Student: The target is large ribosomal subunit protein uL30m from Trebouxiophyceae.

Target sequence: MSAEPVRKLYITLRRSFAGTRETQRKTLESLGLRYREQTVIQNNDGCTRGAISKVKHLVEVETDQAFAARKAAEAAARAAREPIRVLHPR

Starting nanobody: EVQLVESGGGLVQPGGSLRLSCAASGFTYEEVFDSWVRQAPGKGLEWIGRIDPEGDTGYNPSLKSLVTISRDNSKNTLYLQMNSLRAEDTATYYCARFVYIENNVQVIWGQGTTVTVSS

The two are predicted to dock like this:
Amino acid sequence: MSAEPVRKLYITLRRSFAGTRETQRKTLESLGLRYREQTVIQNNDGCTRGAISKVKHLVEVETDQAFAARKAAEAAARAAREPIRVLHPR
Amino acid sequence: EVQLVESGGGLVQPGGSLRLSCAASGFTYEEVFDSWVRQAPGKGLEWIGRIDPEGDTGYNPSLKSLVTISRDNSKNTLYLQMNSLRAEDTATYYCARFVYIENNVQVIWGQGTTVTVSS
Repeated sequence: MSAEPVRKLYITLRRSFAGTRETQRKTLESLGLRYREQTVIQNNDGCTRGAISKVKHLVEVETDQAFAARKAAEAAARAAREPIRVLHPR
Repeated sequence: EVQLVESGGGLVQPGGSLRLSCAASGFTYEEVFDSWVRQAPGKGLEWIGRIDPEGDTGYNPSLKSLVTISRDNSKNTLYLQMNSLRAEDTATYYCARFVYIENNVQVIWGQGTTVTVSS
């Protein structure tokens, strides 16, 4: 069974670009990233990979499988912290 | 208003099979993919797999021999086929749809359907 080619990249902005250089800000804008924790979908092509390399420390890049797994893990973590309606201990 | 509704859960004997359904309604957003996850009592969520609108699937390697995800685009319904069920497969099963809204990927979760495997 051959591996499927990765056609799409899920790119999440992990850090604020406050204080970043203008070229890095322009690169984030070309990727469609404008605020922290925003996720965009881009084609896996040379232009996109080149842009990512310039801002590699600011973004997280995932396949659709990895993104789905991470979102499931985040939902589990949030559910574990949500208050459960607790009857008075008596 | 967007909604995912799982169904098909219930009590099943060990060795049995079960097909879960996830009916989607009210979606006008661009779809990214759909996914199934489960949560056994006292445990965290376990990712089962995903399917994109073109029908390409990917599975959790530990589960791939036991499950099959499929989709009927004409009914806008996602399926999870489970075979050779064991007590350890007892869990609440959730479907999720990932969509693109206002230049951001977001997830819509269903309410879950419970599967109990017991003799």

Tutor: All structures and binding effects here are computed predictions, not measurements.

Student: Numbering each chain sequentially, which way does affinity move with the binder mutations Val32 to Ser and Phe33 to Lys?

Tutor: Sharply downward, in the prediction. In CDR1, Val32 rests on target Tyr10 and Ile41, and Phe33 on target Tyr10, Asp64 and Ala68. The variant finds no reliable pose, perhaps because polar side chains suit this largely hydrophobic patch poorly. The start remains the working design.

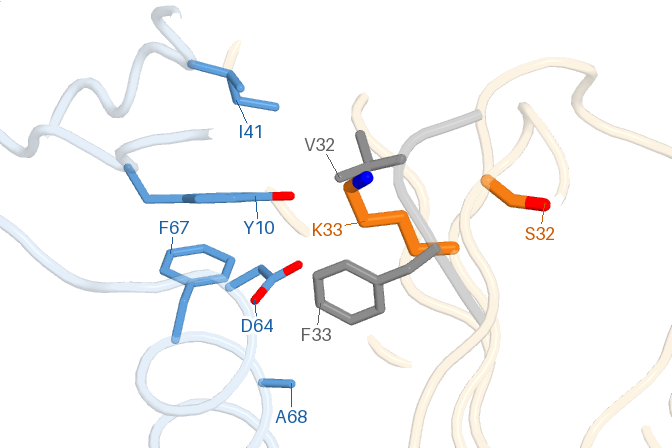
Val32 to Ser and Phe33 to Lys, old side chains gray and new orange, with target Tyr10, Ile41 and Ala68 in blue. In every panel, a dashed line is a polar contact in that particular model; only those that persist from model to model count as bonds in the text.

Student: Does a variant with Glu54 to Gly, Gly58 to Tyr and Tyr100 to Val hold on more tightly?

Tutor: Seemingly not; its predicted grip loosens greatly. Beforehand, CDR2's Glu54 has no stable contact, Gly58 grazes target Gln65, and CDR3's Tyr100 lies against target Val40 and Ile41. Without a trustworthy new pose, the cause is unclear.

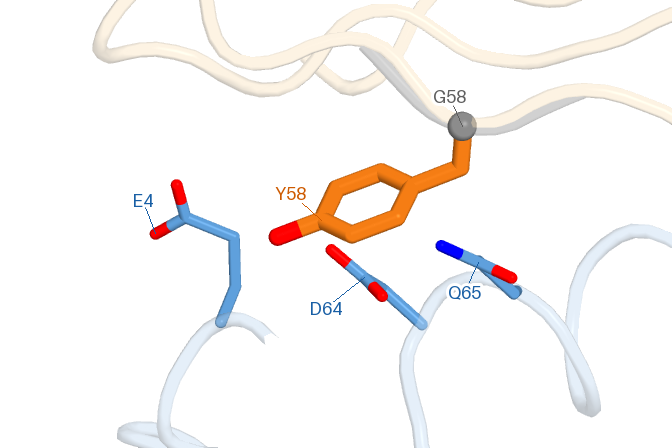
Gly58 to Tyr, overlaid on the earlier pose, with target Glu4, Asp64 and Gln65.

Student: Tell me whether Phe33 to Leu, Phe98 to Val and Val105 to Leu affect binding.

Tutor: They seem to: modelled binding weakens greatly, with no dependable pose. In CDR3, Phe98 originally meets target Phe67, Ala68 and Lys71, while Val105 pairs backbones with target Thr39. All the replacements are hydrophobic, suggesting that shape matters too.

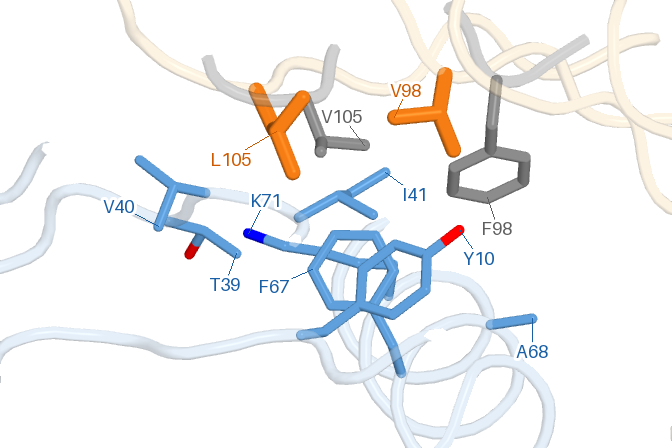
Phe98 to Val and Val105 to Leu, with target Thr39, Phe67 and Lys71.

Student: Is the version with Tyr100 to Asp and Asn104 to Asp better than the working design?

Tutor: Yes, it's predicted to bind far better, and becomes the working design. Position 100 loses target Val40 and Ile41, while Asp104, like Asn, touches target Gln38 and hydrogen-bonds to the target's Thr39 backbone. These contacts don't explain the gain.

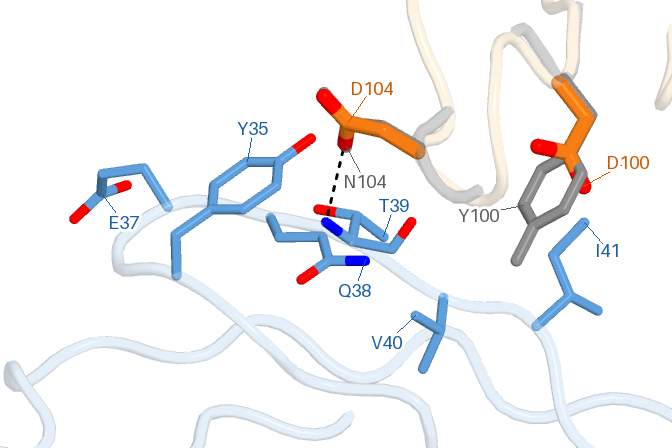
Tyr100 to Asp and Asn104 to Asp, with target Gln38, Thr39, Val40 and Ile41.

Student: Where does affinity go with Glu54 to Asp, Phe98 to Tyr and Asp100 to Tyr?

Tutor: Upward, by prediction, making this the working design. The pose shifts: Tyr98 keeps target Phe67 but trades Ala68 and Lys71 for Tyr10 and Ile41. Tyr100 meets target Val40 and hydrogen-bonds to Ile41's backbone. Binder Leu45 gains a backbone bond to target Gln65, binder Val32 disengages, and position 54 stays unengaged. No single mutation can take the credit.

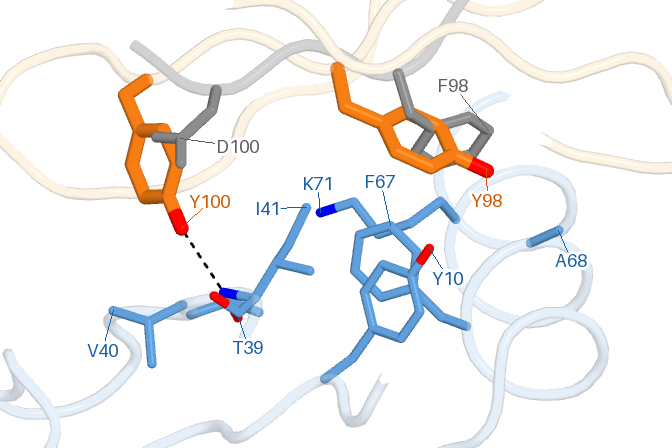
Phe98 to Tyr and Asp100 to Tyr, with target Tyr10, Val40, Ile41 and Phe67.

Student: Do Tyr29 to Glu and Gly58 to Tyr tighten the hold?

Tutor: Seemingly not; the modelled grip loosens. Position 29 has no lasting contact either way. Tyr58 brushes target Val6 instead of Arg7, and binder Asp56 and Thr57 lose their bonds to that arginine. Added bulk may disturb CDR2.

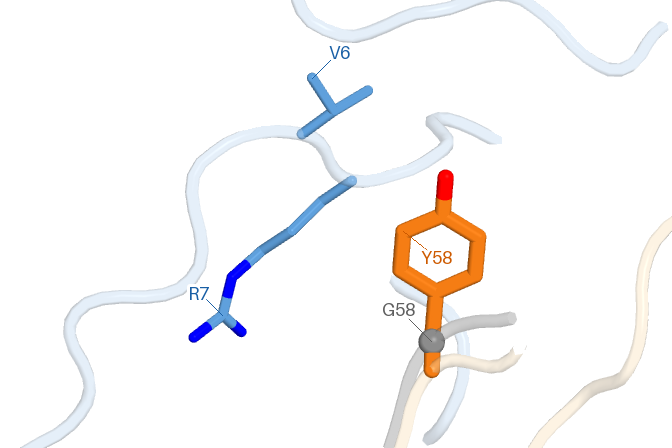
Gly58 to Tyr, with target Val6 and Arg7.

Student: Tell me whether Arg50 to Ala, Asp56 to Gln and Asp104 to Ser change binding.

Tutor: Predicted binding weakens greatly. The pose shifts, and CDR2 loses two salt bridges, Arg50's to target Asp64 and Asp56's to target Arg7. Ser104 preserves its position's contacts, so the lost bridges are the likelier cause.

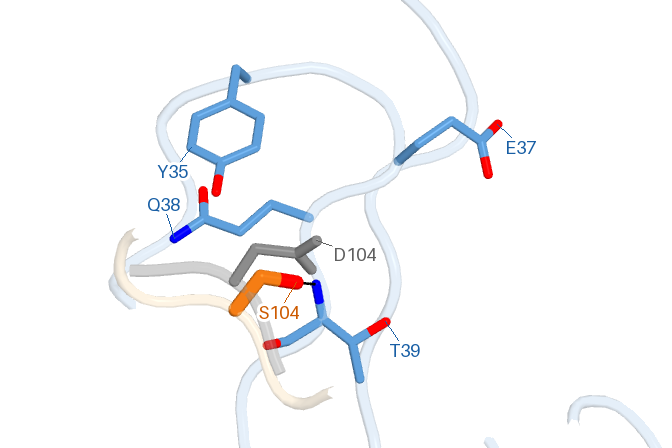
Asp104 to Ser, with target Gln38 and Thr39.

Student: Do Asp56 to Trp, Asp104 to Gln and Val107 to Thr make a better binder?

Tutor: No, a far poorer one is predicted, with no convincing pose. Trp cannot keep the salt bridge to target Arg7, and Thr adds polarity where Val107 meets target Phe67 and Lys71. Either could hurt, as could the longer Gln104.

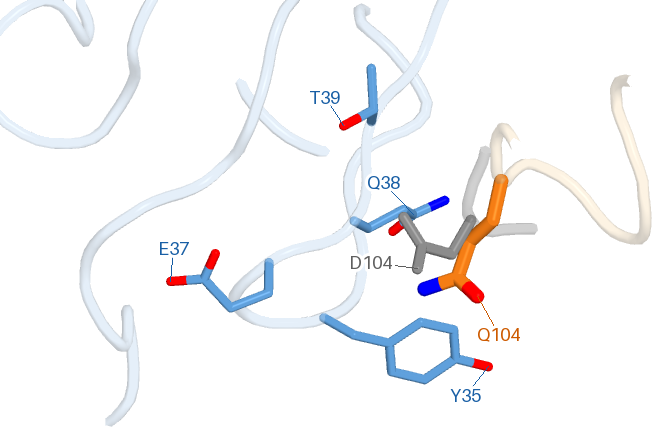
Asp104 to Gln, with target Gln38 and Thr39.

Student: Which direction does affinity take with Ile101 to Tyr and Glu102 to Asp?

Tutor: Downward, as computed. CDR3 loses both Ile101's light touch and Glu102's backbone hydrogen bond to target Tyr35, which may loosen the loop's tip.

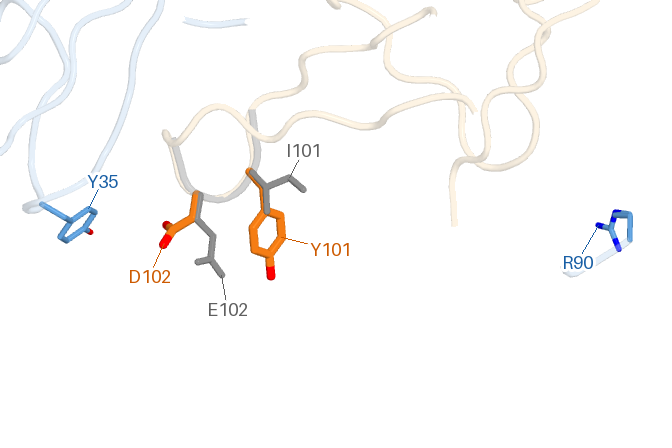
Ile101 to Tyr and Glu102 to Asp, with target Tyr35 and Arg90.

Student: Is the grip tighter with Asp52 to Asn, Tyr100 to Glu and Asp104 to Asn?

Tutor: Seemingly not; it's predicted to be much looser. Neutral Asn52 gives up a salt bridge to target Lys8, Glu100 loses target Val40 and Ile41, and binder Asp56 parts from target Arg7. Asn104 keeps the same contacts, pointing toward the other mutations.

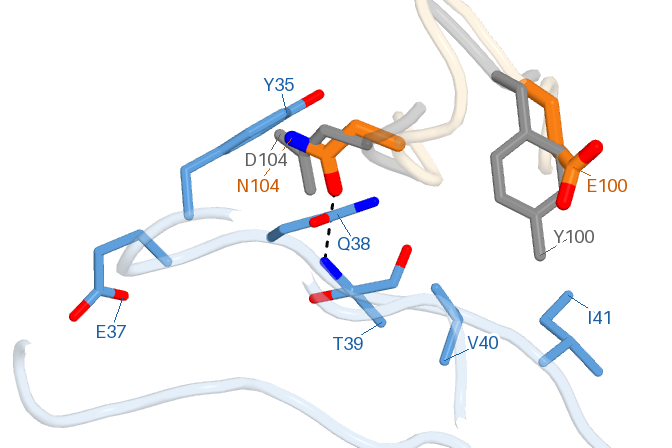
Tyr100 to Glu and Asp104 to Asn, with target Gln38, Thr39, Val40 and Ile41.

Student: Tell me whether Asp56 to Ser, Thr57 to Gln and Tyr100 to Ile matter.

Tutor: They seem to: computed binding weakens. CDR2 loses its salt bridge and backbone bond to target Arg7, with Gln57 only skimming target Val6. Ile100, though hydrophobic, keeps none of tyrosine's contacts.

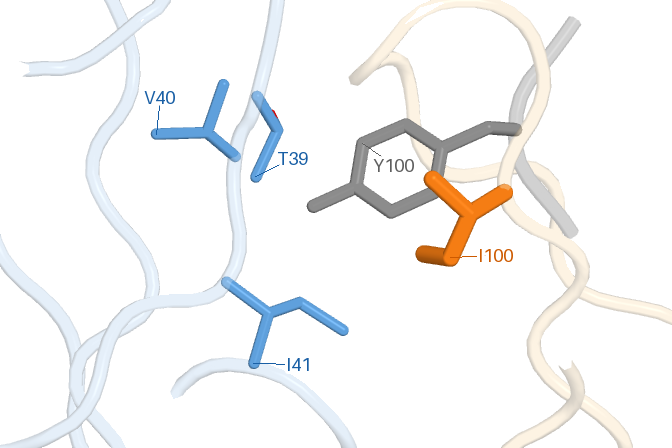
Tyr100 to Ile, with target Thr39, Val40 and Ile41.

Student: Does the round with Arg50 to Asp, Gly58 to Gln and Gln106 to His beat the working design?

Tutor: No, it's expected to bind far worse. Asp50 puts negative charge near target Asp64, probably turning attraction into repulsion. The pose shifts, breaking bonds to target Gln65 and Lys8. Gln58 makes scant contact, and position 106 stays unengaged.

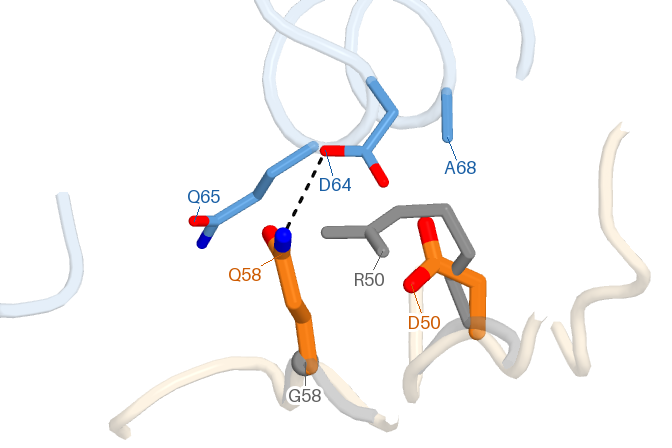
Arg50 to Asp and Gly58 to Gln, the old binder overlaid on the new pose, with target Asp64 and Gln65.

Student: How does affinity move with Arg50 to Tyr and Asp104 to Gly?

Tutor: Steeply downward, in the prediction, and no reliable pose emerges. Tyrosine cannot replace the salt bridge to target Asp64, and glycine lacks a side chain to reach target Thr39. Both plausibly contribute.

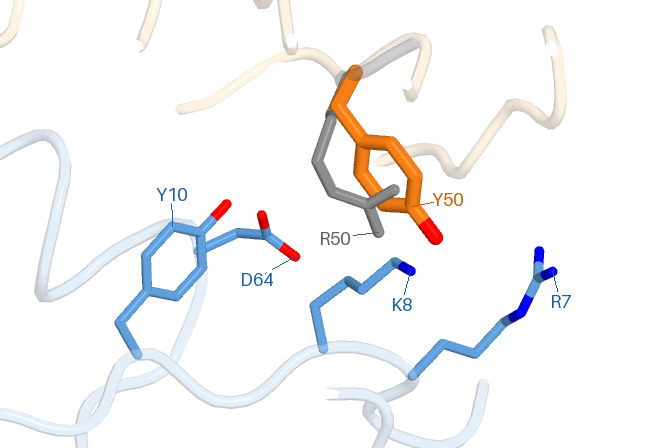
Arg50 to Tyr, overlaid on the earlier pose, with target Lys8 and Asp64.

Student: Does the binder hold more tightly with Tyr100 to Val, Ile101 to Arg and Val105 to Ile?

Tutor: Seemingly not; its modelled grip loosens. Val100 and Arg101 make no lasting contacts. Ile105 still lies along the target strand but loses target Phe67 and the backbone pairing with Thr39, suggesting that CDR3 sits less snugly.

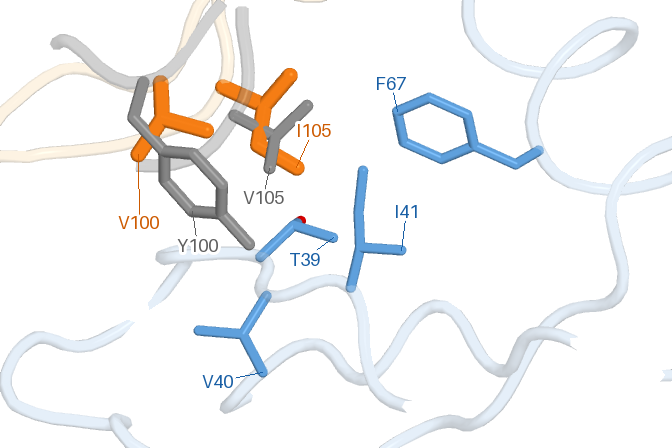
Tyr100 to Val and Val105 to Ile, with target Thr39, Val40, Ile41 and Phe67.

Student: Tell me whether Glu102 to Asp and Asp104 to Asn affect binding.

Tutor: They don't appear to; predicted binding is similar, and the working design stays. These conservative mutations retain the hydrogen bonds to target Tyr35 and Thr39, so charge at binder position 104 seems dispensable here.

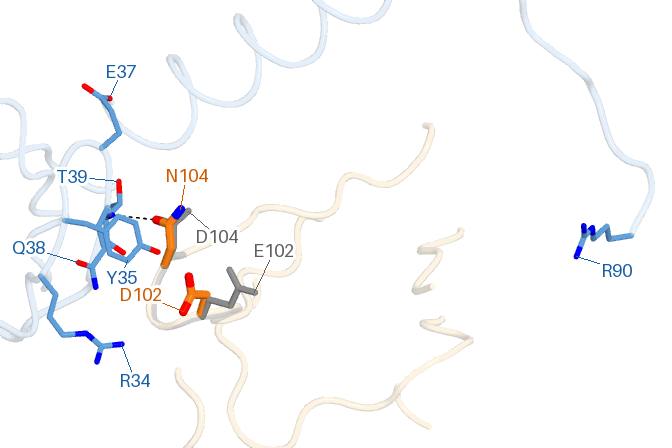
Glu102 to Asp and Asp104 to Asn, with target Tyr35, Gln38 and Thr39.

Student: Is the version with Tyr100 to Asp and Glu102 to Asp the better binder?

Tutor: No, it's predicted to be poorer. Asp100 loses target Val40 and Ile41, and Asp102 loses target Tyr35. Asp100 also appears in an earlier winning round, so its effect may depend on the surrounding residues and pose.

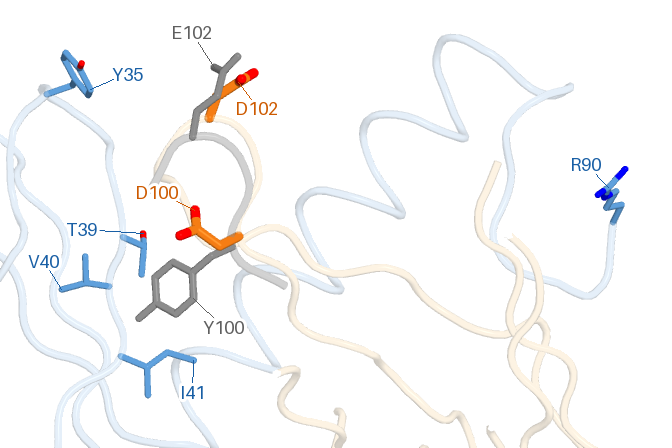
Tyr100 to Asp and Glu102 to Asp, with target Tyr35, Val40 and Ile41.

Student: Which design is best overall?

Tutor: The one carrying Glu54 to Asp, Phe98 to Tyr and Asn104 to Asp, predicted to bind far better than the start.

Its sequence: EVQLVESGGGLVQPGGSLRLSCAASGFTYEEVFDSWVRQAPGKGLEWIGRIDPDGDTGYNPSLKSLVTISRDNSKNTLYLQMNSLRAEDTATYYCARYVYIENDVQVIWGQGTTVTVSS

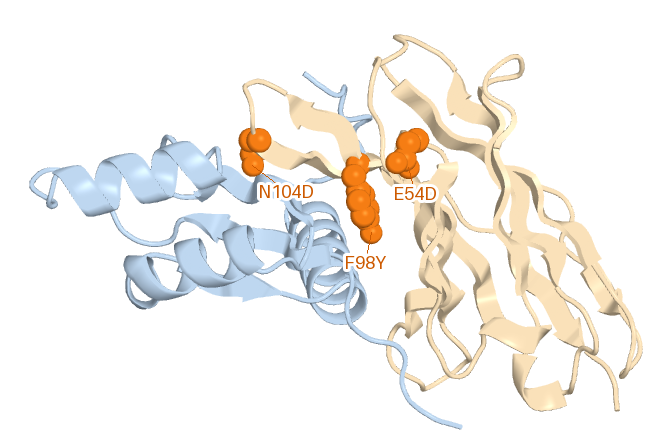
The final complex, target pale blue and binder pale orange, with side chains that differ from the start as orange spheres.

Student: What does this target want from a binder?

Tutor: The predictions favor aromatic and hydrophobic side chains, the binder's Phe33, Tyr98, Val105 and Val107, over the target's Tyr10, Ile41 and Phe67 patch. Along target Gln38 to Ile41, they favor Val105's backbone pairing, Asp or Asn at 104 and, in this pose, Tyr100. Framework Leu45, Trp47 and Trp109 line the target helix.

They also favor complementary charges in CDR2: Arg50 facing target Asp64, Asp52 facing target Lys8, and Asp56 facing target Arg7. They argue against removing or reversing those charges, adding bulk at 58, or putting smaller or strongly polar side chains on the hydrophobic patch. Since every round combines mutations, each single-position preference remains an inference.